Interviewer: What surface does this minibinder cover on its target, an HTH marR-type domain-containing protein from Alcaligenaceae?

The target sequence is: MSSKRRPFFYIHQLEQLVRLQLESTLNPLGITAGQYMILSLISRHEPISSAELSRLVKITAQSMGEFIKYLERKDWILRREDPGNKRVLLIETTVAGRVLLRQCEQEVDNLEKEFFKSVSAQEMTLLEGILKKLSAGQH

The 79-residue starting binder is: SVDPEGLTKEEVEKLAEEIEELIEEVKEFAEETKNEDKKKIAKALVEVVIDAKIALLQGKSRRAKRGYEEAKVVLKRLQ

Co-folded model of the target and the binder:
């Protein structure tokens, strides 16, 4: 890929750059980008089971279990039995978890403003449309 | 009589006052602390305590009370 016009090369390079910047931004808060994404999904969907979270993120139940265990150890989430089905554990954020999540969101907002500073508002609208189109095409 | 799922009107009014007092207490800590990390945490905590106030206004009294009690613990850890 020494050729400078291949879109997949730029997508790959940008993904690596974004991941590195997210980790640099979030590591001081004690959370990885993946853990941030999971905590955010829990906050939006709580109360929610580990199985349902696995389906939303499309990762294995084992991998999701590892995320949940870490977040629980940090006291950012708690688990409780579903009153209607005691075999199911429901997950909710704690106040500490929601405080941490708001800090993450603020830092990510700052990162995005800097990352996209050379991109006009019109260009951002076009980019978002293209990304949504590509994402929907993968159903 | 007391609703088993919620608080009495008097208890809701008292909780609302306590939530407002906690919001002001967290704001004061955020303004006075010289620790920048603690200041950022406190500012985020104000937002979360406001969520408890909103939950109370929506009639979600148990969620509001739980959020209020948890927020007091978080503030105490900051201090």
């Amino acid at each position: 890929m020494s050729s400078k016009r291949r879109p997949f090369f730029y997508i790959h390079q940008l993904e690596q750059l974004v991941r590195l910047q997210l980790e640099s931004t979030l590591n001081p808060l004690g959370i990885t980008a993946g853990q941030y994404m999971i905590l955010s999904l829990i906050s939006r969907h709580e109360p929610i089971s580990s199985a349902e979270l696995s389906r939303l993120v499309k990762i294995t139940a084992q991998s999701m279990g590892e995320f949940i265990k870490y977040l629980e150890r940090k006291d950012w989430i708690l688990r409780r039995e579903d009153p209607g089905n005691k075999r199911v554990l429901l997950i909710e954020t704690t106040v500490a978890g929601r405080v941490l999540l708001r800090q993450c969101e603020q830092e990510v907002d700052n990162l995005e403003k800097e990352f996209f500073k050379s991109v006009s508002a019109q260009e951002m609208t076009l980019l978002e449309g293209i990304l949504k189109k590509l994402s929907a095409g993968q159903h | 009589s007391v609703d088993p799922e919620g608080l009495t009107k008097e208890e809701v009014e008292k909780l609302a006052e306590e939530i407002e007092e906690l919001i002001e207490e967290v704001k004061e800590f955020a303004e006075e602390t010289k620790n920048e990390d603690k200041k950022k945490i406190a500012k985020a905590l104000v937002e979360v305590v406001i969520d408890a106030k909103i939950a109370l206004l929506q009639g979600k009294s148990r969620r509001a009370k739980r959020g209020y009690e948890e927020a007091k613990v978080v503030l105490k850890r900051l201090q």

Designer: Mainly a target helix, where nonpolar Val95, Ala96 and Val99 lie beside Arg98 and Arg102. The binder's second and third helices rest there and also reach the target's Glu46, in a loop, and Glu92, in a strand. Every structure and effect on binding here is a computed prediction, presumably a reasonable guess, but never a measurement. Each round mutates the best binder so far, the incumbent, and is compared with it.

Interviewer: What happens with Lys40Ile and Arg63Leu?

Designer: Lys40, in helix 2, grazes the target's Gln103 and Glu107. Arg63, in helix 3, forms a salt bridge with target Glu46 and lies near the similarly charged Arg98. The modelled interaction gets weaker, and the binder has no reliable placement. Losing the bridge may be responsible, though the mutations cannot be separated.

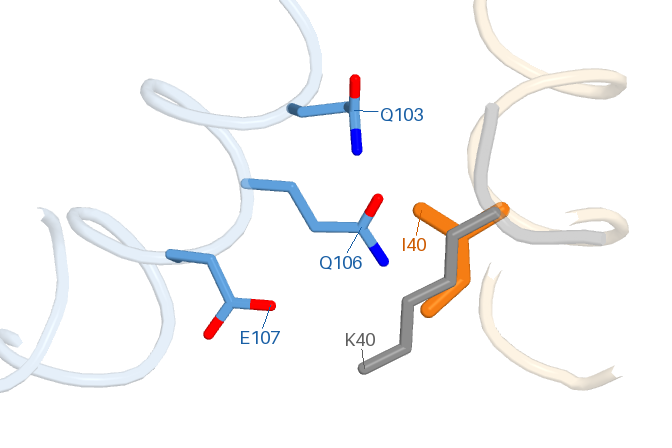
Lys40Ile, with the old side chain gray, the new one orange, and target Gln103, Gln106 and Glu107 blue. Here and below, any dashes link polar atoms that lie close in one sampled model; the text goes by what most predictions agree on, which may be fewer bonds.

Interviewer: And Ala44Pro?

Designer: Ala44, in helix 2, rests against target Val99. The modelled interface deteriorates, leaving no dependable pose. Proline lacks the backbone hydrogen that helical hydrogen bonding needs, so it probably distorts this contact helix.

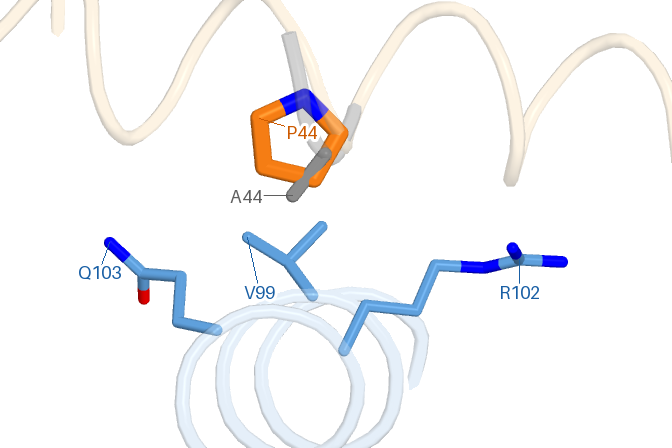
Ala44Pro beside target Val99, Arg102 and Gln103.

Interviewer: What about Lys40Asn with Asp51Tyr?

Designer: Lys40 brushes target Gln103 and Glu107, while Asp51, further along helix 2, makes a salt bridge with target Arg102. The pair weakens the modelled interaction, and the binder's position becomes uncertain. A plausible cause is that neutral tyrosine cannot replace the charge pairing, although Asn40 may contribute.

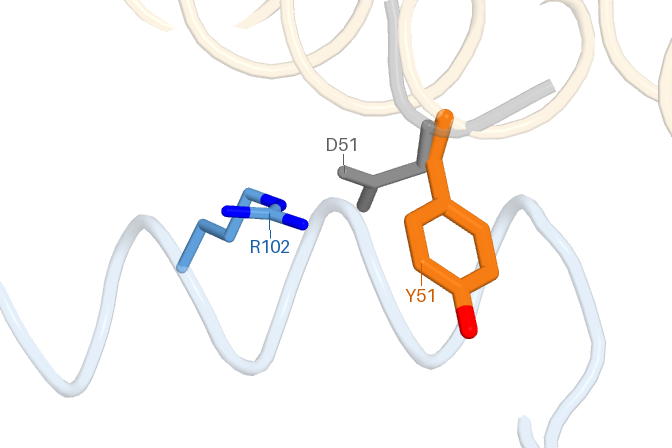
Asp51Tyr beside target Arg102.

Interviewer: How do Lys9Ser and Asn35Asp fare?

Designer: Neither Lys9, in helix 1, nor Asn35, in a loop, touches the target consistently. The modelled interaction is about the same, so the starting design remains the incumbent. The replacements make no lasting contact either, which probably explains it.

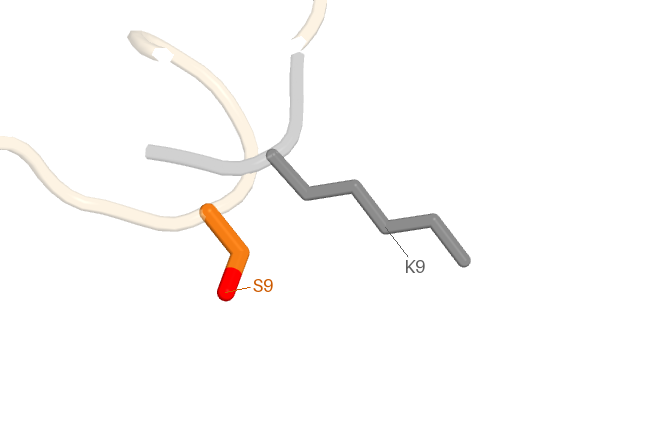
Lys9Ser, with no target residue close enough to draw.

Interviewer: What comes of Glu13Arg and Val74Tyr?

Designer: Glu13, in helix 1, has no regular partner on the target. Val74, in helix 3, sits against target Val95 and Ala96. The modelled interaction gets much stronger, and both mutations enter the incumbent. Tyr74 keeps those contacts and reaches target Val99, while binder Ala71 now meets Val95. The larger ring likely covers the nonpolar patch more fully. Arg13 stays out of contact, but its share is not isolated.

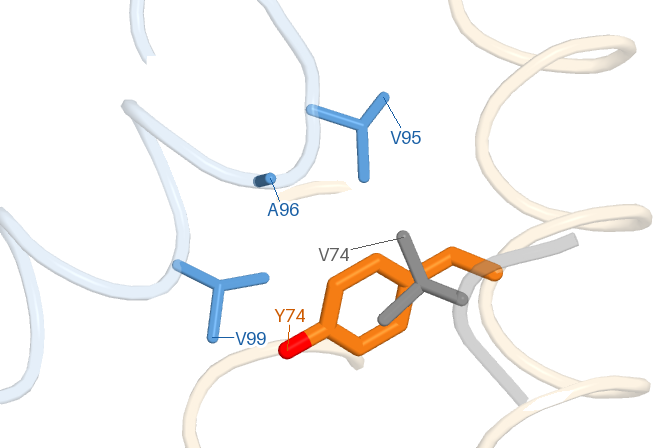
Val74Tyr with target Val95, Ala96 and Val99.

Interviewer: And Glu18Asn?

Designer: Glu18 is another helix 1 residue without a steady target partner. The modelled interface is essentially unchanged, and the mutation is not kept. Asn18 also stays clear of the target, so this charge seems to matter little.

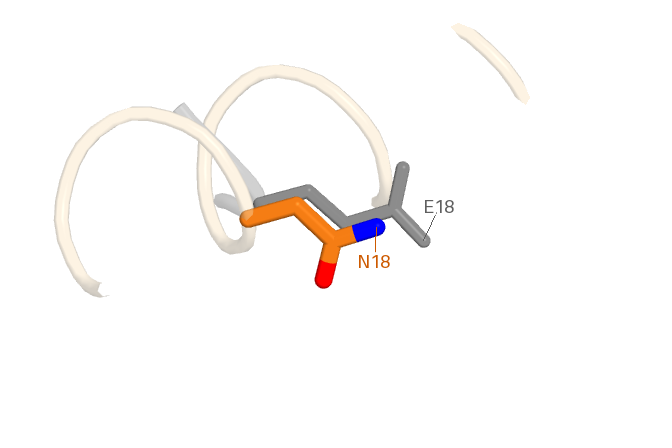
Glu18Asn, with no target residue within drawing range.

Interviewer: What does Gly67Ala do?

Designer: Gly67, in helix 3, only skims target Val95 and Arg98. The modelled interface improves, and Ala67 is carried forward. It touches the same residues just as lightly, so contacts do not explain the gain. Alanine favors a helix more than flexible glycine does, and may steady this stretch.

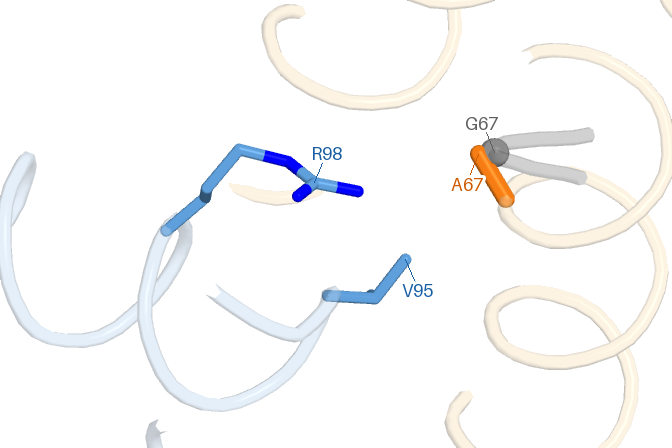
Gly67Ala near target Val95 and Arg98.

Interviewer: How about Val48Ile together with Tyr74Phe?

Designer: Val48, in helix 2, nestles against target Val95, Arg98 and Val99, and Tyr74 covers Val95, Ala96 and Val99. The modelled interaction gets weaker. Ile48 trades target Val99 for Arg102, Phe74 keeps the tyrosine's partners, and binder Ala71 loses Val95. Extra bulk at 48 may shift the packing, or the missing hydroxyl at 74 may matter.

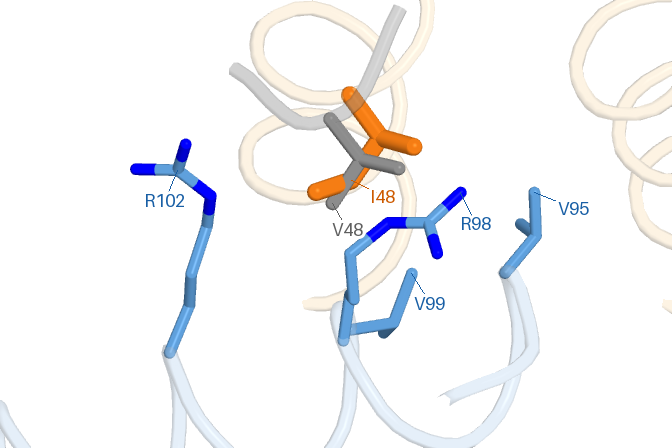
Val48Ile among target Val95, Arg98, Val99 and Arg102.

Interviewer: What if Asp51Tyr comes with Arg63Lys?

Designer: Asp51 pairs with target Arg102. In the incumbent, Arg63 bridges to both Glu46 and Glu92 of the target, near Arg98. The modelled interface deteriorates sharply. Tyr51 hardly reaches Arg102, and Lys63 holds only Glu46, although binder Glu47 gains a bridge to Arg102. Both losses probably count: arginine's broad charged end can span partners more readily than lysine's compact tip.

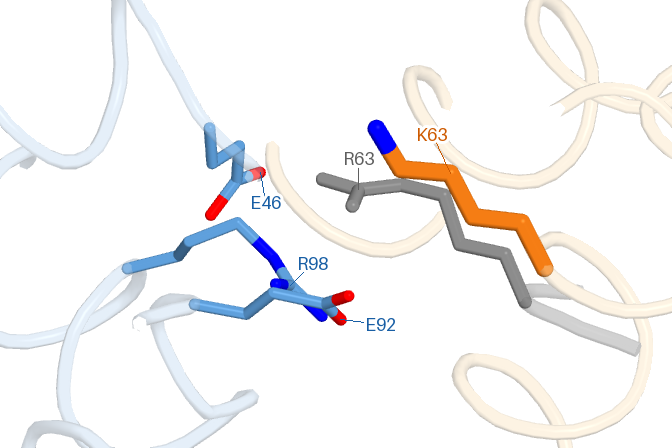
Arg63Lys with target Glu46, Glu92 and Arg98.

Interviewer: And Arg63His with Glu70Phe?

Designer: Arg63 has those same bridges. Glu70, in helix 3, lies against target Val95 and hydrogen bonds to its backbone. The modelled interaction becomes far weaker, with no trustworthy pose. Histidine is shorter than arginine and mostly neutral, and phenylalanine cannot make that hydrogen bond, so either could remove an anchor.

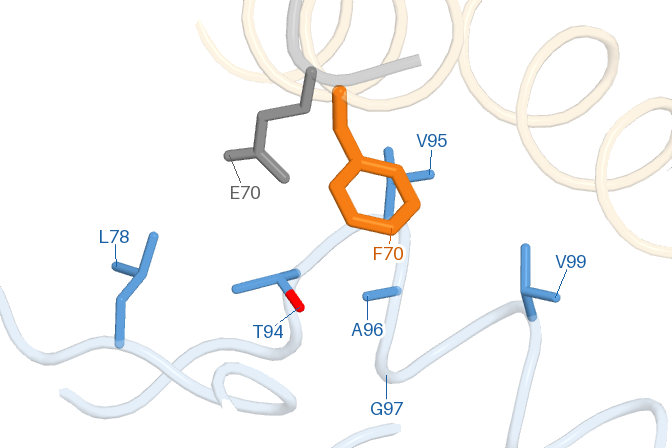
Glu70Phe, laid onto the earlier design's pose, with target residues including Thr94, Val95 and Ala96.

Interviewer: What follows from Ala44Phe and Glu69Lys?

Designer: Ala44 touches target Val99, while Glu69, in helix 3, has no consistent contact. The modelled interaction gets stronger, and both join the incumbent. Phe44 lies against target Arg102, Gln103 and Gln106, and Lys69 finds no partner. Binder Glu47 gains a salt bridge with target Arg102, and binder Arg66 meets target Leu78, though binder Arg62 nears the target's equally positive Arg80. The ring probably helps by covering more of the target helix, but the charge reversal could contribute too.

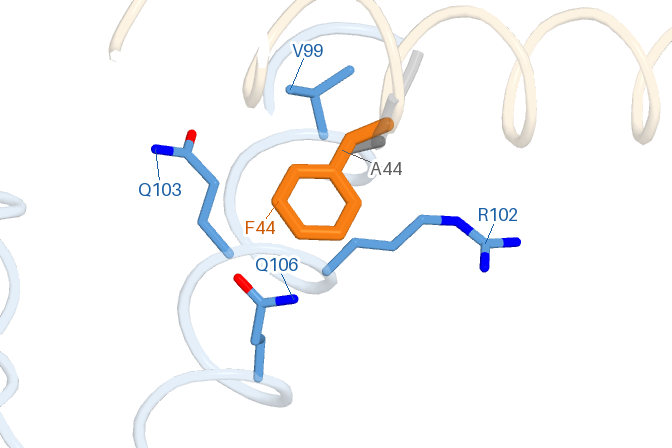
Ala44Phe with target Val99, Arg102, Gln103 and Gln106.

Interviewer: What about Ile41Val and Ala71Gln?

Designer: Ile41, in helix 2, lightly touches target Val99 and Gln103, and Ala71, in helix 3, sits against target Val95. The modelled interface deteriorates greatly, and the binder cannot be placed with confidence. Glutamine may be too large for the space by Val95, though trimming residue 41 could also cost something.

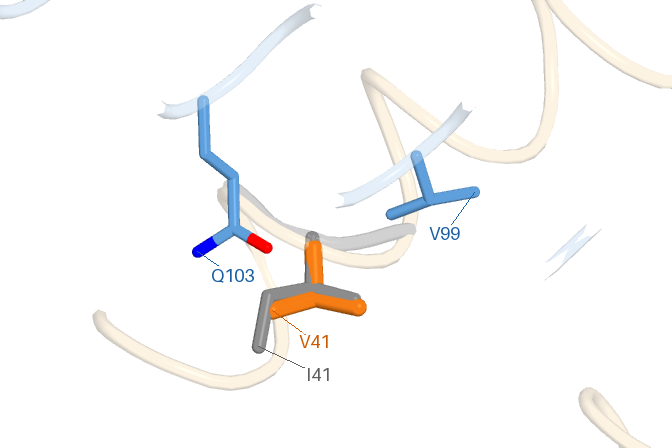
Ile41Val, laid onto the earlier design's pose, near target Val99 and Gln103.

Interviewer: How does Arg77Lys turn out?

Designer: Arg77, near the end of helix 3, makes no persistent target contact. The modelled interaction holds about level, and the incumbent stays. Lysine keeps the charge and likewise lacks a partner, so presumably little changes for the target.

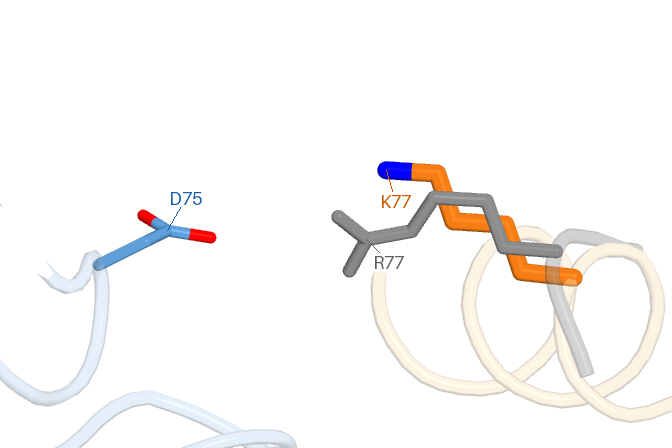
Arg77Lys with target Asp75.

Interviewer: And Ala67Gln with Ala71Val?

Designer: Ala67 skims target Val95 and Arg98, and Ala71, a helical turn away, rests on Val95. Here the modelled interaction gets much weaker. The new residues keep the same partners, and binder Arg66 even moves away from target Arg98's like charge, so the contacts offer no explanation. Crowding where the helices approach closely is one possibility.

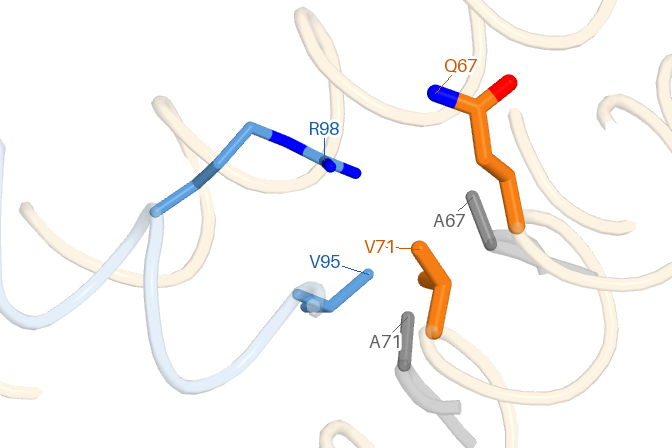
Ala67Gln and Ala71Val beside target Val95 and Arg98.

Interviewer: What does Glu47Trp do?

Designer: Glu47, in helix 2, lies along target Arg102 and forms a salt bridge with it. With tryptophan, the modelled interface deteriorates. The ring still leans on Arg102, but the bridge is gone, suggesting that bulk cannot substitute for an opposite charge here.

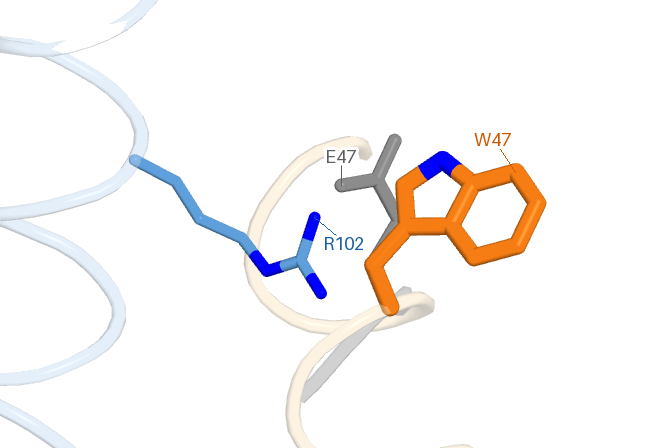
Glu47Trp beside target Arg102.

Interviewer: And Ala71Glu by itself?

Designer: Ala71 presents its methyl group to target Val95. The modelled interaction is far weaker after the swap. Glu71 still touches Val95, but binder Val48 loses that contact and binder Arg66 leaves target Leu78, while binder Glu70 gains a bridge to target Arg80. A longer, charged side chain against a nonpolar valine probably pushes the binder out of position.

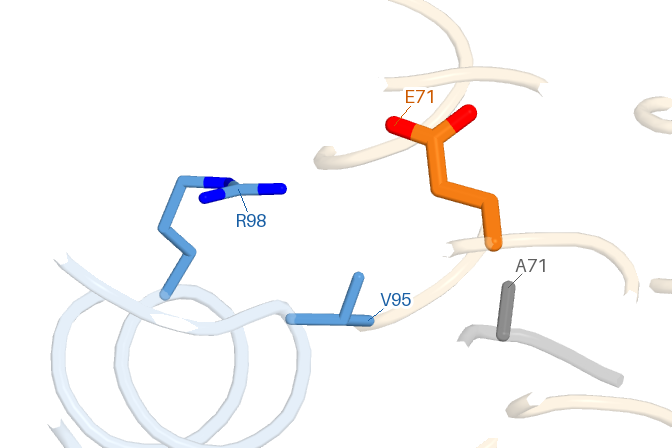
Ala71Glu near target Val95 and Arg98.

Interviewer: What happens with Phe44Leu and Ala71Gly?

Designer: Phe44 covers target Arg102, Gln103 and Gln106, and Ala71 meets target Val95. The modelled interface is about as good as before, so the incumbent stands. Leu44 keeps Arg102 and Gln103, Gly71 only brushes Val95, and binder Arg62 draws away from target Arg80. These smaller residues seem tolerated together, perhaps because reduced repulsion offsets lost packing.

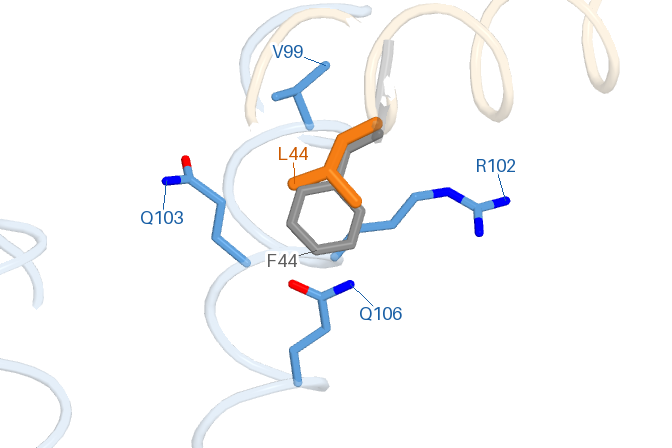
Phe44Leu with target Val99, Arg102, Gln103 and Gln106.

Interviewer: And Phe44His with Ala71Pro?

Designer: Again Phe44 starts on target Arg102, Gln103 and Gln106, and Ala71 on Val95. The modelled interaction weakens. Both replacements keep those partners, and His44 adds a hydrogen bond to Gln106. Binder Arg62 and Arg63 gain packing against target Pro47 and Arg98, respectively. However, the binder loses Glu47's bridge to Arg102, Val48's contact with Val95 and Arg66's with Leu78. Proline may distort helix 3, though histidine's role is not isolated.

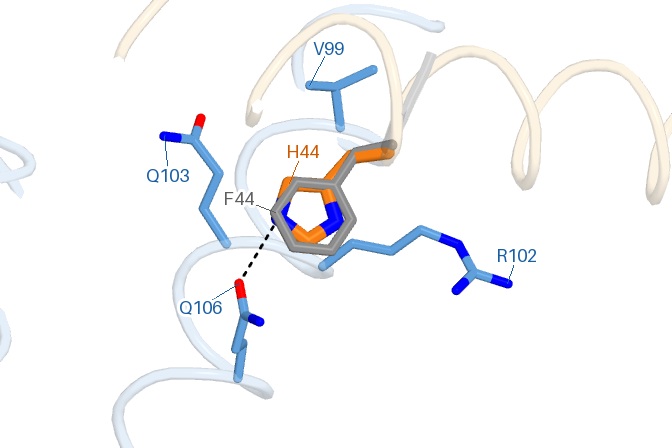
Phe44His with target Val99, Arg102, Gln103 and Gln106.

Interviewer: What about Ile41Arg?

Designer: Ile41 just reaches target Val99 and Gln103. There is no appreciable change in the modelled interaction, and isoleucine stays. Arg41 lies more fully against both residues, and binder Arg62 moves off target Arg80. The cost of holding a long, flexible side chain still may cancel those benefits.

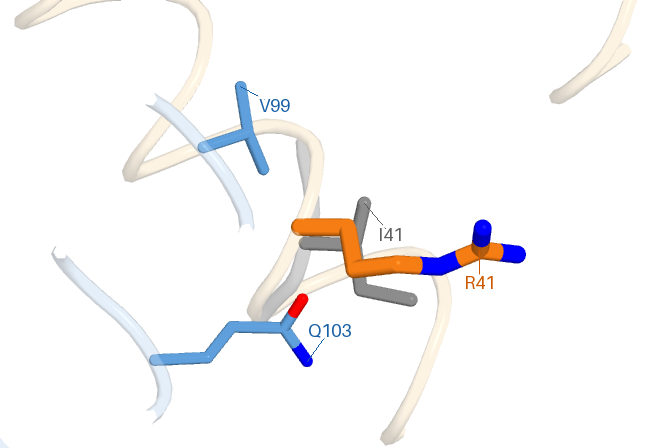
Ile41Arg near target Val99 and Gln103.

Interviewer: Which design comes out best overall?

Designer: The one carrying Glu13Arg, Ala44Phe, Gly67Ala, Glu69Lys and Val74Tyr. Its modelled interaction is much stronger than the starting design's, and its interface is predicted with confidence.

Its sequence is: SVDPEGLTKEEVRKLAEEIEELIEEVKEFAEETKNEDKKKIAKFLVEVVIDAKIALLQGKSRRAKRAYKEAKVYLKRLQ

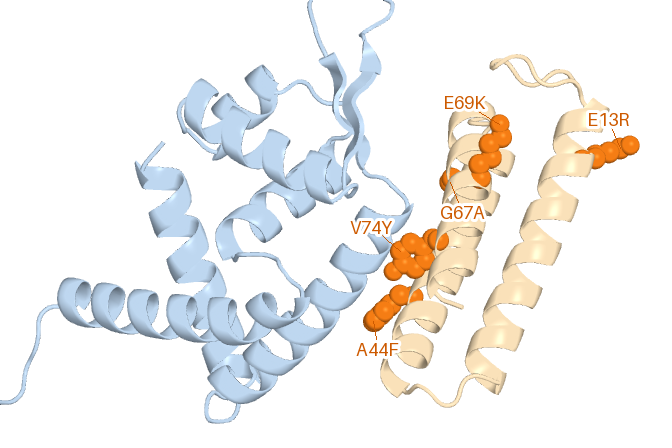
The whole final complex, with the target pale blue, the binder pale orange, and side chains that differ from the start as orange spheres.

Interviewer: So what does this target want from a binder?

Designer: The predictions favor close nonpolar cover of the target's Val95, Ala96 and Val99, supplied by binder Leu45, Val48, Ala71 and Tyr74. Large side chains appear to suit the ends of this patch: tyrosine at 74, and phenylalanine, or perhaps leucine, at 44, reaching target Arg102 and Gln103. Near target Val95, small residues are favored, with alanine at binder positions 67 and 71.

Around that core, the predictions favor matching charges: acidic binder Glu47 and Asp51 for target Arg102, binder Arg63 for target Glu46 and Glu92, and binder Arg66 for Glu92 as well. Binder Glu70 adds a hydrogen bond to the backbone of target Val95.

They disfavor proline in the contact helices, residues larger than alanine at 71, and exchanging the charged anchors for aromatic or nonpolar side chains, though much of that evidence comes from paired mutations. Changes made only away from the interface have little predicted effect.